An arginine on a loop of the target, a DUF1488 domain-containing protein from an Alphaproteobacteria bacterium, stands beside a patch of leucines and aromatic side chains. A 64-residue helical minibinder lies across both. All structures and binding effects here are computed, not measured.

Target sequence: MVFFTFPEDARWNVELDAVEFTVLLGEYQGTVRVHRRVFQRMLDQSPTPERCLEAFHLQRTRFELSVERKLRRRQLTDDGNVEINGRDLRERDPRPVTRVDRVCALETR

Starting binder: SRRERERRKRELLRRAARLSREIAASGGRPSAELALEYHELQEELYLLFGIPLEEFERIMAAAQ

In silico complex, binder last:
Amino acid sequence: MVFFTFPEDARWNVELDAVEFTVLLGEYQGTVRVHRRVFQRMLDQSPTPERCLEAFHLQRTRFELSVERKLRRRQLTDDGNVEINGRDLRERDPRPVTRVDRVCALETR
Amino acid sequence: SRRERERRKRELLRRAARLSREIAASGGRPSAELALEYHELQEELYLLFGIPLEEFERIMAAAQ
């Protein structure tokens, strides 16, 4: 099975104005960024760095699933990382279509 | 057919071994695409041929 892991390393990136965290798949290591404006839509209060990180932690699984979907679809930034926007978070979670699903025709064996 | 399934199994294992060597050649920093392709082959081998992850890893290590 494809196996993603997410270290507990979320941090604020001042230069990019975003929450940053890591995704791992085997030896691949990617940086995920979620810009402050995404949190602005989630929060009733000003999206300070501290509040953005708190909101990320409270909804961690939602962000992680969005990252997995984008990686499986090869939707990467030019430098091989991942950016999560509001649309990614609103997307419903359809049953993933794997390579194996496309070749399954022999269950009668 | 049984012959066709065995041919497919060997083909998938050969492809995975090549990707494993490419991952090693990347200095331990493969692209997401390379990593995804490699692990998707591992998943296919598990689901179609019952090769568990530990066995797959042993086969790949031996192919280095």
């Amino acid at each position: 099975m494809v196996f993603f892991t997410f270290p507990e390393d979320a941090r604020w990136n001042v230069e990019l104005d975003a929450v940053e965290f890591t995704v791992l798949l085997g030896e691949y290591q990617g940086t995920v960024r979620v810009h402050r404006r995404v949190f602005q839509r989630m929060l009733d209060q000003s999206p300070t760095p501290e509040r953005c990180l708190e909101a990320f932690h409270l909804q961690r699984t939602r962000f992680e699933l969005s990252v997995e979907r984008k990686l499986r679809r090869r939707q990467l930034t030019d430098d091989g990382n991942v950016e999560i926007n509001g649309r990614d978070l609103r997307e419903r979670d359809p049953r993933p279509v794997t390579r194996v699903d496309r070749v399954c025709a022999l269950e009668t064996r | 057919s049984r012959r066709e399934r065995e041919r497919r199994k060997r083909e998938l294992l050969r492809r995975a071994a090549r990707l494993s060597r490419e991952i090693a050649a990347s200095g331990g920093r493969p692209s997401a695409e390379l990593a995804l392709e490699y692990h998707e082959l591992q998943e296919e081998l598990y689901l179609l041929f019952g090769i568990p992850l530990e066995e797959f890893e042993r086969i790949m290590a031996a192919a280095q």

The arginine is target R74, and it forms a salt bridge with binder E40. Nearby on the binder's second helix, A32, A35 and L36 cover the patch, which includes target F4, L25, Y28, L71 and L76. Farther along, binder L48 meets target V103.

The first variant replaces H with Y at position 39, where the histidine rests against target L25. Against the starting design, the predicted advantage goes to the variant. Tyrosine keeps L25 and reaches G26, probably because its larger ring covers more of the strand and adjoining loop. This becomes the working design.

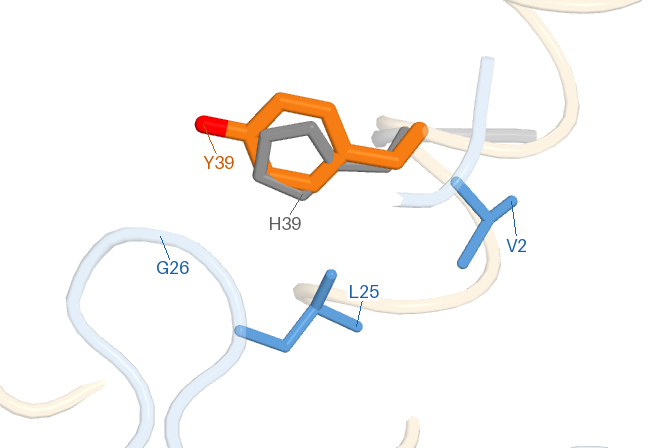
H to Y at position 39 near target V2, L25 and G26, with the old side chain gray, the new one orange and the target blue. Each close-up shows one of several predicted models, with close polar atoms joined by dashes; some don't hold up in repeat predictions, and the text doesn't count them.

Next come Y to K at position 39 and Q to M at position 42. The tyrosine touches target L25 and G26, and the glutamine hydrogen-bonds to the backbone of target M1. Given these replacements, the binder is predicted to bind far worse, and it has no reliable modelled placement. Lysine lacks the ring and methionine cannot donate that hydrogen bond, so either could be responsible.

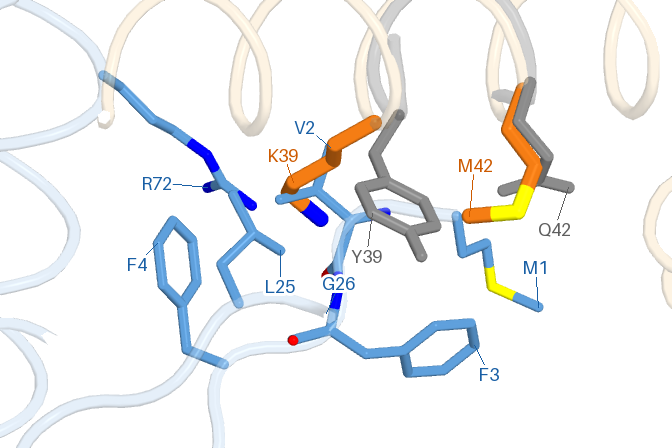
Y to K at position 39 and Q to M at position 42, near target M1, L25 and G26.

R to K at position 29 and F to H at position 49 alter residues with no persistent target contact. This variant is expected to bind more tightly than the working design. Neither new residue engages the target, but binder E40 gains a salt bridge with target R99, E43 meets V100, and L48 reaches C104. The effect seems indirect and cannot be assigned to either replacement. Both carry forward.

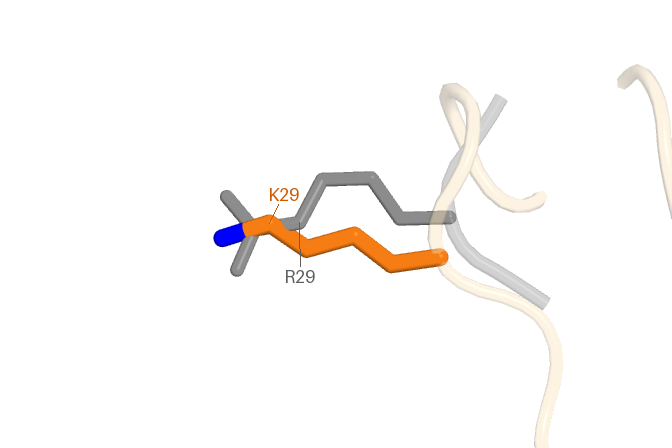
R to K at position 29, with no target residue close enough to draw.

L to E at position 53 changes a third-helix residue that stays clear of the target. In predicted binding, the working design wins by a wide margin. The glutamate only grazes target M1, the binder repositions, and its R5 loses a salt bridge with target E107. The leucine may support the binder's own fold, which a charge could disturb.

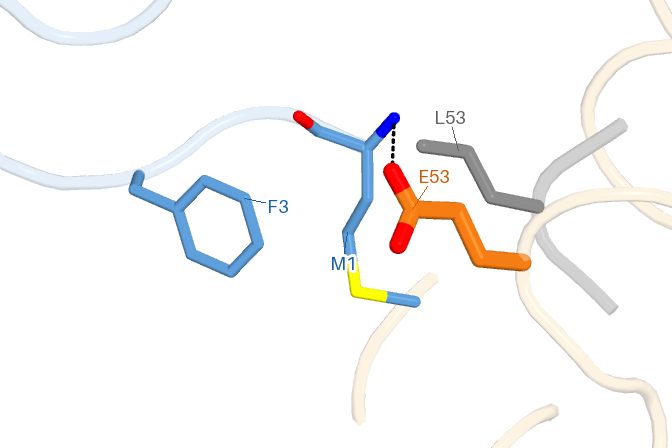
L to E at position 53, near target M1 and F3.

R to N at position 8 accompanies E to Y at position 43. The arginine sits near the like-charged target R99, and the glutamate lies against M1 and V100. With this pair, the binder is predicted to bind worse. Tyrosine touches M1 and V103, the binder moves, and E40 loses R99. Any relief from repulsion appears to be outweighed, perhaps by the bulkier ring.

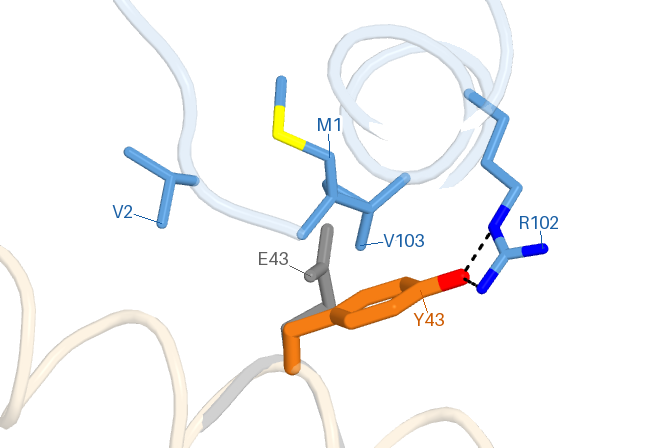
E to Y at position 43, near target M1, V2, R102 and V103.

Another variant combines E to L at position 33, L to N at position 36 and L to F at position 48. E33 brushes target R74 and L76; L36 nestles among F4, L25, L71 and R74; L48 covers V100, V103 and C104. The variant is expected to bind far less tightly, and no dependable complex emerges. A polar asparagine in the hydrophobic patch is a plausible cause, though it is not tested alone.

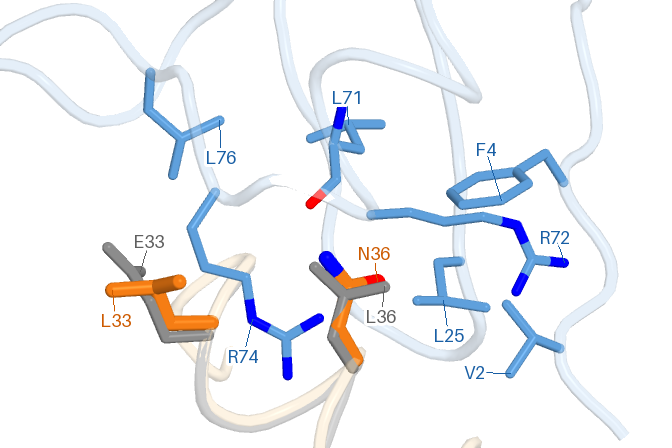
L to N at position 36 and E to L at position 33, near target F4, L25, L71, R74 and L76.

G to E at position 28 affects a loop residue that just skims target E27. The prediction favors the working design. The glutamate finds no lasting partner, and binder E40 loses R99. The loop may need glycine's flexibility, or the new charge may be unwelcome near E27.

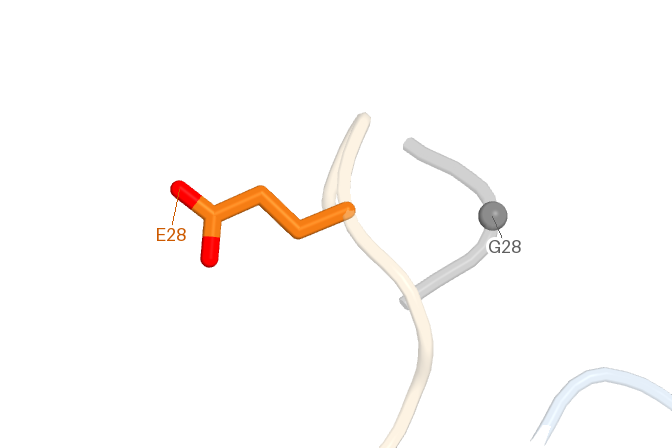
G to E at position 28, with no target residue near enough to show.

P to F at position 30, L to F at position 36 and E to W at position 40 arrive together. The proline touches target E27 and Y28, the leucine fills the patch, and the glutamate bridges R74 and R99. So changed, the binder is predicted to bind far worse. It settles differently: F30 meets F3, L25 and G26 and hydrogen-bonds to E27 through the backbone, F36 loses F4, and W40 has no steady partner. The added aromatic surface apparently cannot repay the lost fit and charge pairing.

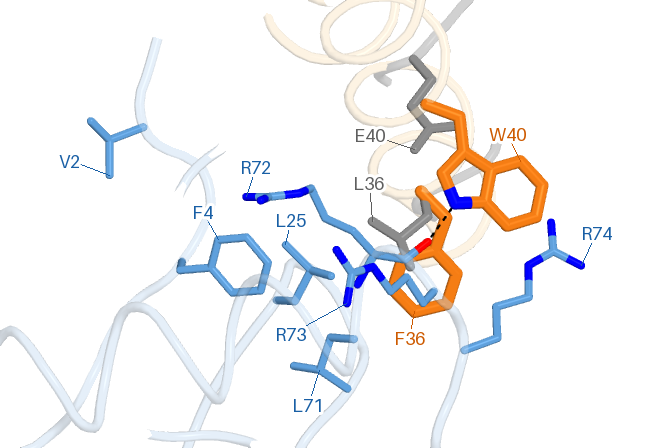
L to F at position 36 and E to W at position 40, near target F4, L25, L71 and R74.

The next replacements are A to V at position 35, L to I at position 36 and E to D at position 43. The original residues contact target L25, the hydrophobic patch, and M1 and V100, respectively. This variant is expected to bind far more weakly. In the altered complex, V35 adds F3, but I36 keeps only R74 and D43 merely skirts P94. Branching near the backbone may spoil the helix's fit, and aspartate may be too short.

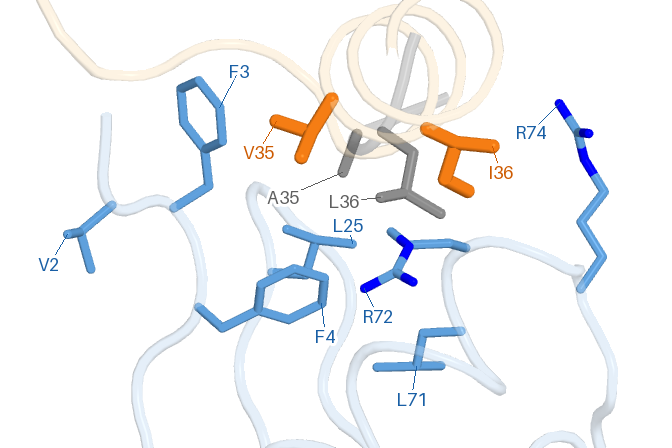
L to I at position 36 and A to V at position 35, near target F3, F4, L25 and R74.

E to A at position 4 changes a first-helix residue with no regular target contact. The predicted result is about a tie, and the working design stays. Alanine makes no contact either. Binder E40 loses R99 here too, which suggests that this particular bridge is dispensable.

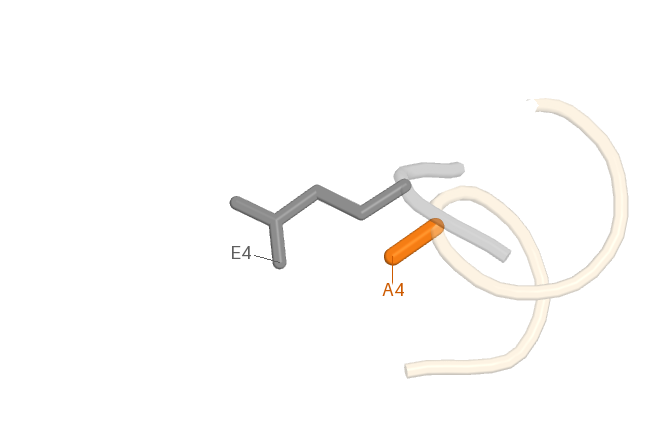
E to A at position 4, with no target residue within drawing range.

Y to H at position 39 restores the starting residue where tyrosine now touches target V2, L25 and G26. With histidine back, the binder is predicted to bind worse. It keeps V2 and L25 and hydrogen-bonds to the V2 backbone, but G26 is lost, as is the contact of binder L48 with C104. Tyrosine's coverage seems worth more than that bond.

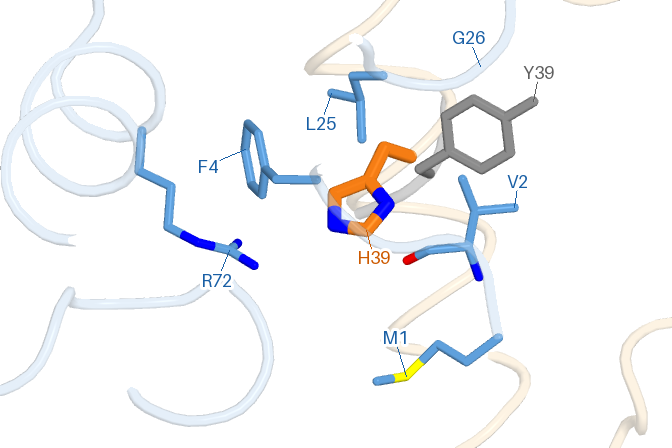
Y to H at position 39, near target V2, L25 and G26.

L to I at position 36 returns, with E to K at position 40 and E to I at position 44. These sites contact the patch, target R74 and R99, and V103, respectively. The variant is expected to bind far less tightly, and its position on the target is unresolved. Lysine facing arginines is a likely liability, although the other replacements may contribute.

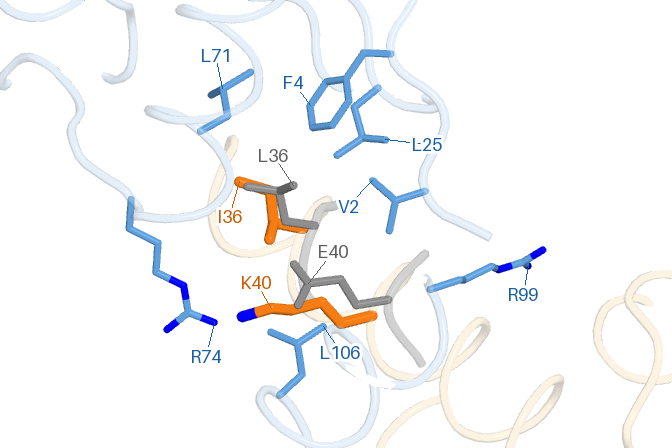
L to I at position 36 and E to K at position 40, near target L25, L71, R74 and R99.

E to F at position 40 changes only the residue that bridges target R74 and R99. The working design holds a large predicted advantage. Phenylalanine finds F4, L25, L71, R72 and R74, but the binder is displaced and the ring cannot form salt bridges. Charge pairing appears to matter more here than hydrophobic contact.

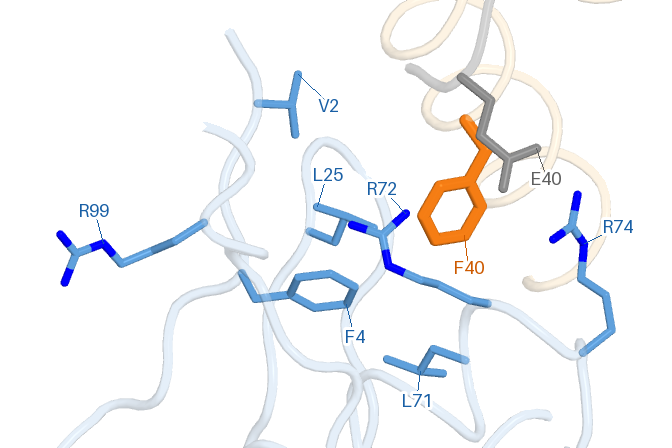
E to F at position 40, near target F4, L71, R74 and R99.

P to H at position 30, A to I at position 35 and L to V at position 36 alter the residues on target E27 and Y28, on L25, and in the patch. Given these, the binder is predicted to bind far worse. H30 disengages, I35 extends to E27 and Y28, and V36 loses F4. The binder slides, forming new salt bridges with R72 and R102. Moving bulk from position 36 to 35 may misalign the helix.

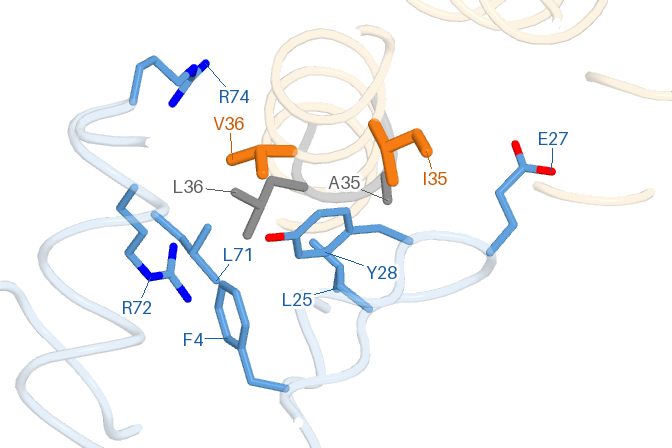
L to V at position 36 and A to I at position 35, near target F4, L25, Y28 and L71.

E to F at position 44 replaces a residue lying against target V103. The variant is expected to bind about as well as the working design, and it is not kept. The ring retains V103 and adds E107, while binder R5 loses its bridge to E107. This position seems tolerant of quite different chemistry.

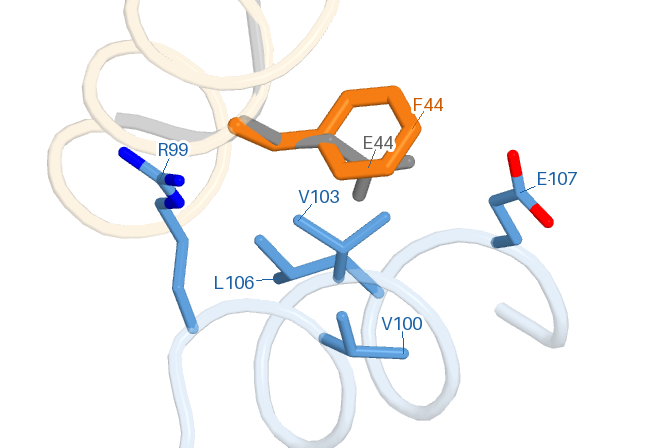
E to F at position 44, near target V103 and E107.

S to F at position 31 enlarges a loop residue in faint contact with target Y28. The computed comparison strongly favors the working design. Phenylalanine lies against E27 and Y28, but binder P30 loses both and A35 loses L25. The ring probably displaces its neighbors, and serine may also help cap the helix that follows.

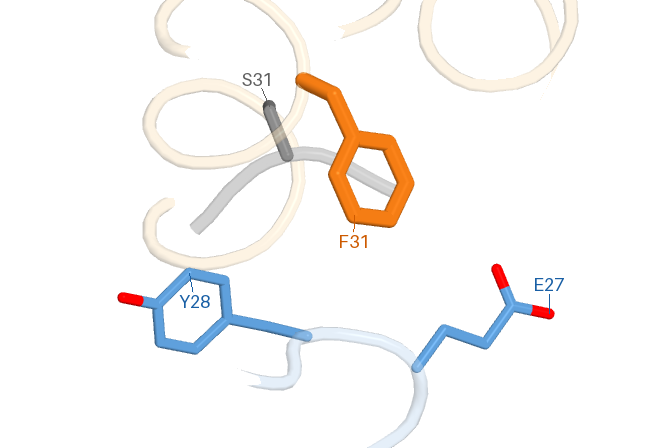
S to F at position 31, near target E27 and Y28.

A to G at position 32 joins E to I at position 40. The alanine touches target Y28 and L76, and the glutamate pairs with R74 and R99. With both replacements, the binder is predicted to bind far worse. It changes position, leaving G32 scarcely touching E27 and Y28 and I40 against R72. Losing the acid fits the other results at position 40, and glycine may also loosen the helix.

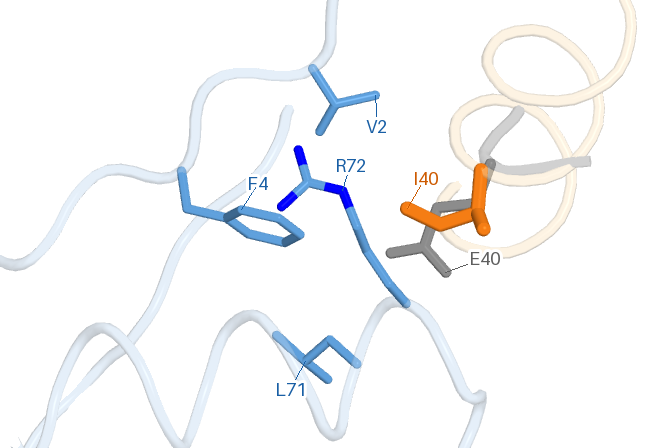
E to I at position 40, near target V2, F4, L71 and R72.

L to K at position 19, Y to I at position 46 and A to S at position 63 form the next variant. Of the old residues, only the tyrosine contacts the target, at M1. This variant is expected to bind more tightly. I46 keeps M1 and binder Y39 now reaches it too, while K19 and S63 stay clear and R5 loses E107. A closer fit around M1 is plausible, but no replacement is isolated. All three carry forward.

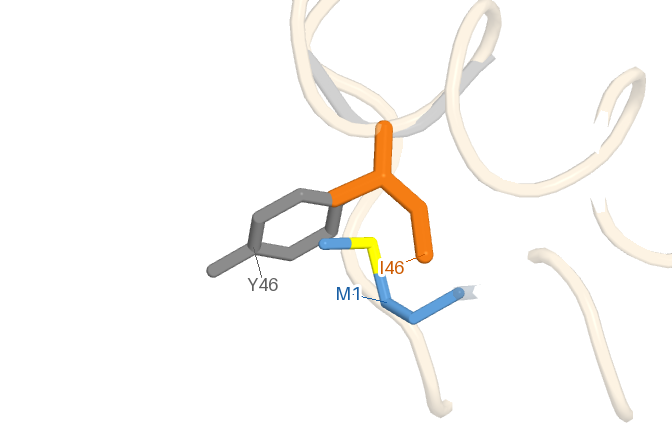
Y to I at position 46, beside target M1.

Y to W at position 39 comes with E to D at position 43 and L to F at position 48. The tyrosine spans target M1, V2, L25 and G26, the glutamate touches M1 and V100, and the leucine covers V100, V103 and C104. The working design is far ahead in predicted binding. The binder reorients: W39 hydrogen-bonds to the V2 backbone and gains R72 but loses M1 and G26, D43 makes only glancing contacts, and F48 disengages. Larger rings and a shorter acid probably fit poorly together.

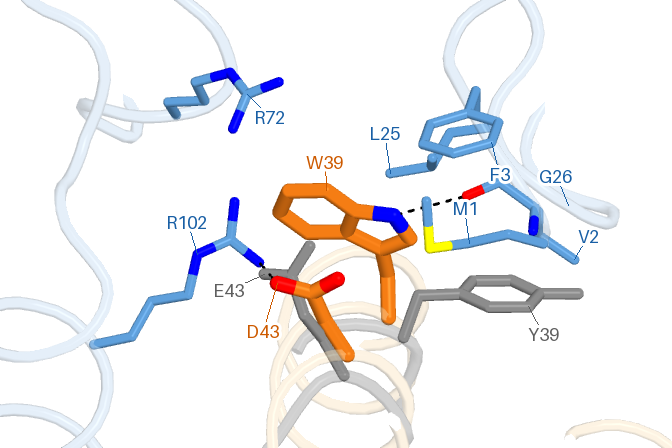
Y to W at position 39 and E to D at position 43, near target M1, V2, L25 and R72.

The best design overall carries K19, K29, Y39, I46, H49 and S63. It is predicted to bind far better than the starting binder, with a confidently modelled interface.

Final binder: SRRERERRKRELLRRAARKSREIAASGGKPSAELALEYYELQEELILLHGIPLEEFERIMAASQ

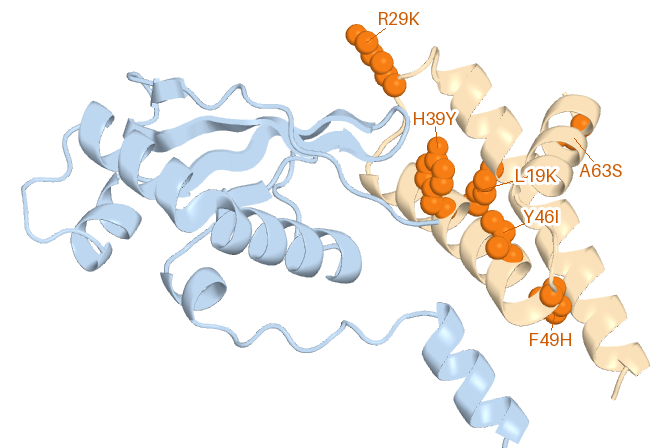
The final complex, with the target pale blue, the binder pale orange and side chains that differ from the start as orange spheres.

The predictions favor a binder whose second helix carries the interface. The clearest preferences are glutamate at position 40, facing target R74 and R99, and tyrosine at position 39, over M1, V2, L25 and G26. Leucine appears to suit position 36, against L25 and L71, and position 48, against V100, V103 and C104. The best design also keeps P30 and small alanines at 32 and 35 by the patch, and surrounds target M1 with Q42, E43, I46 and L47. Apart from the untested L47, these further positions change only in combinations, so their individual requirements are less certain.

The predictions disfavor removing the acid at position 40, putting a bulky ring at 31, or introducing glutamate at 28 or 53. Positions 4 and 44 tolerate the replacements tried. Added hydrophobic contact is generally not rewarded when it moves the helix off its seat.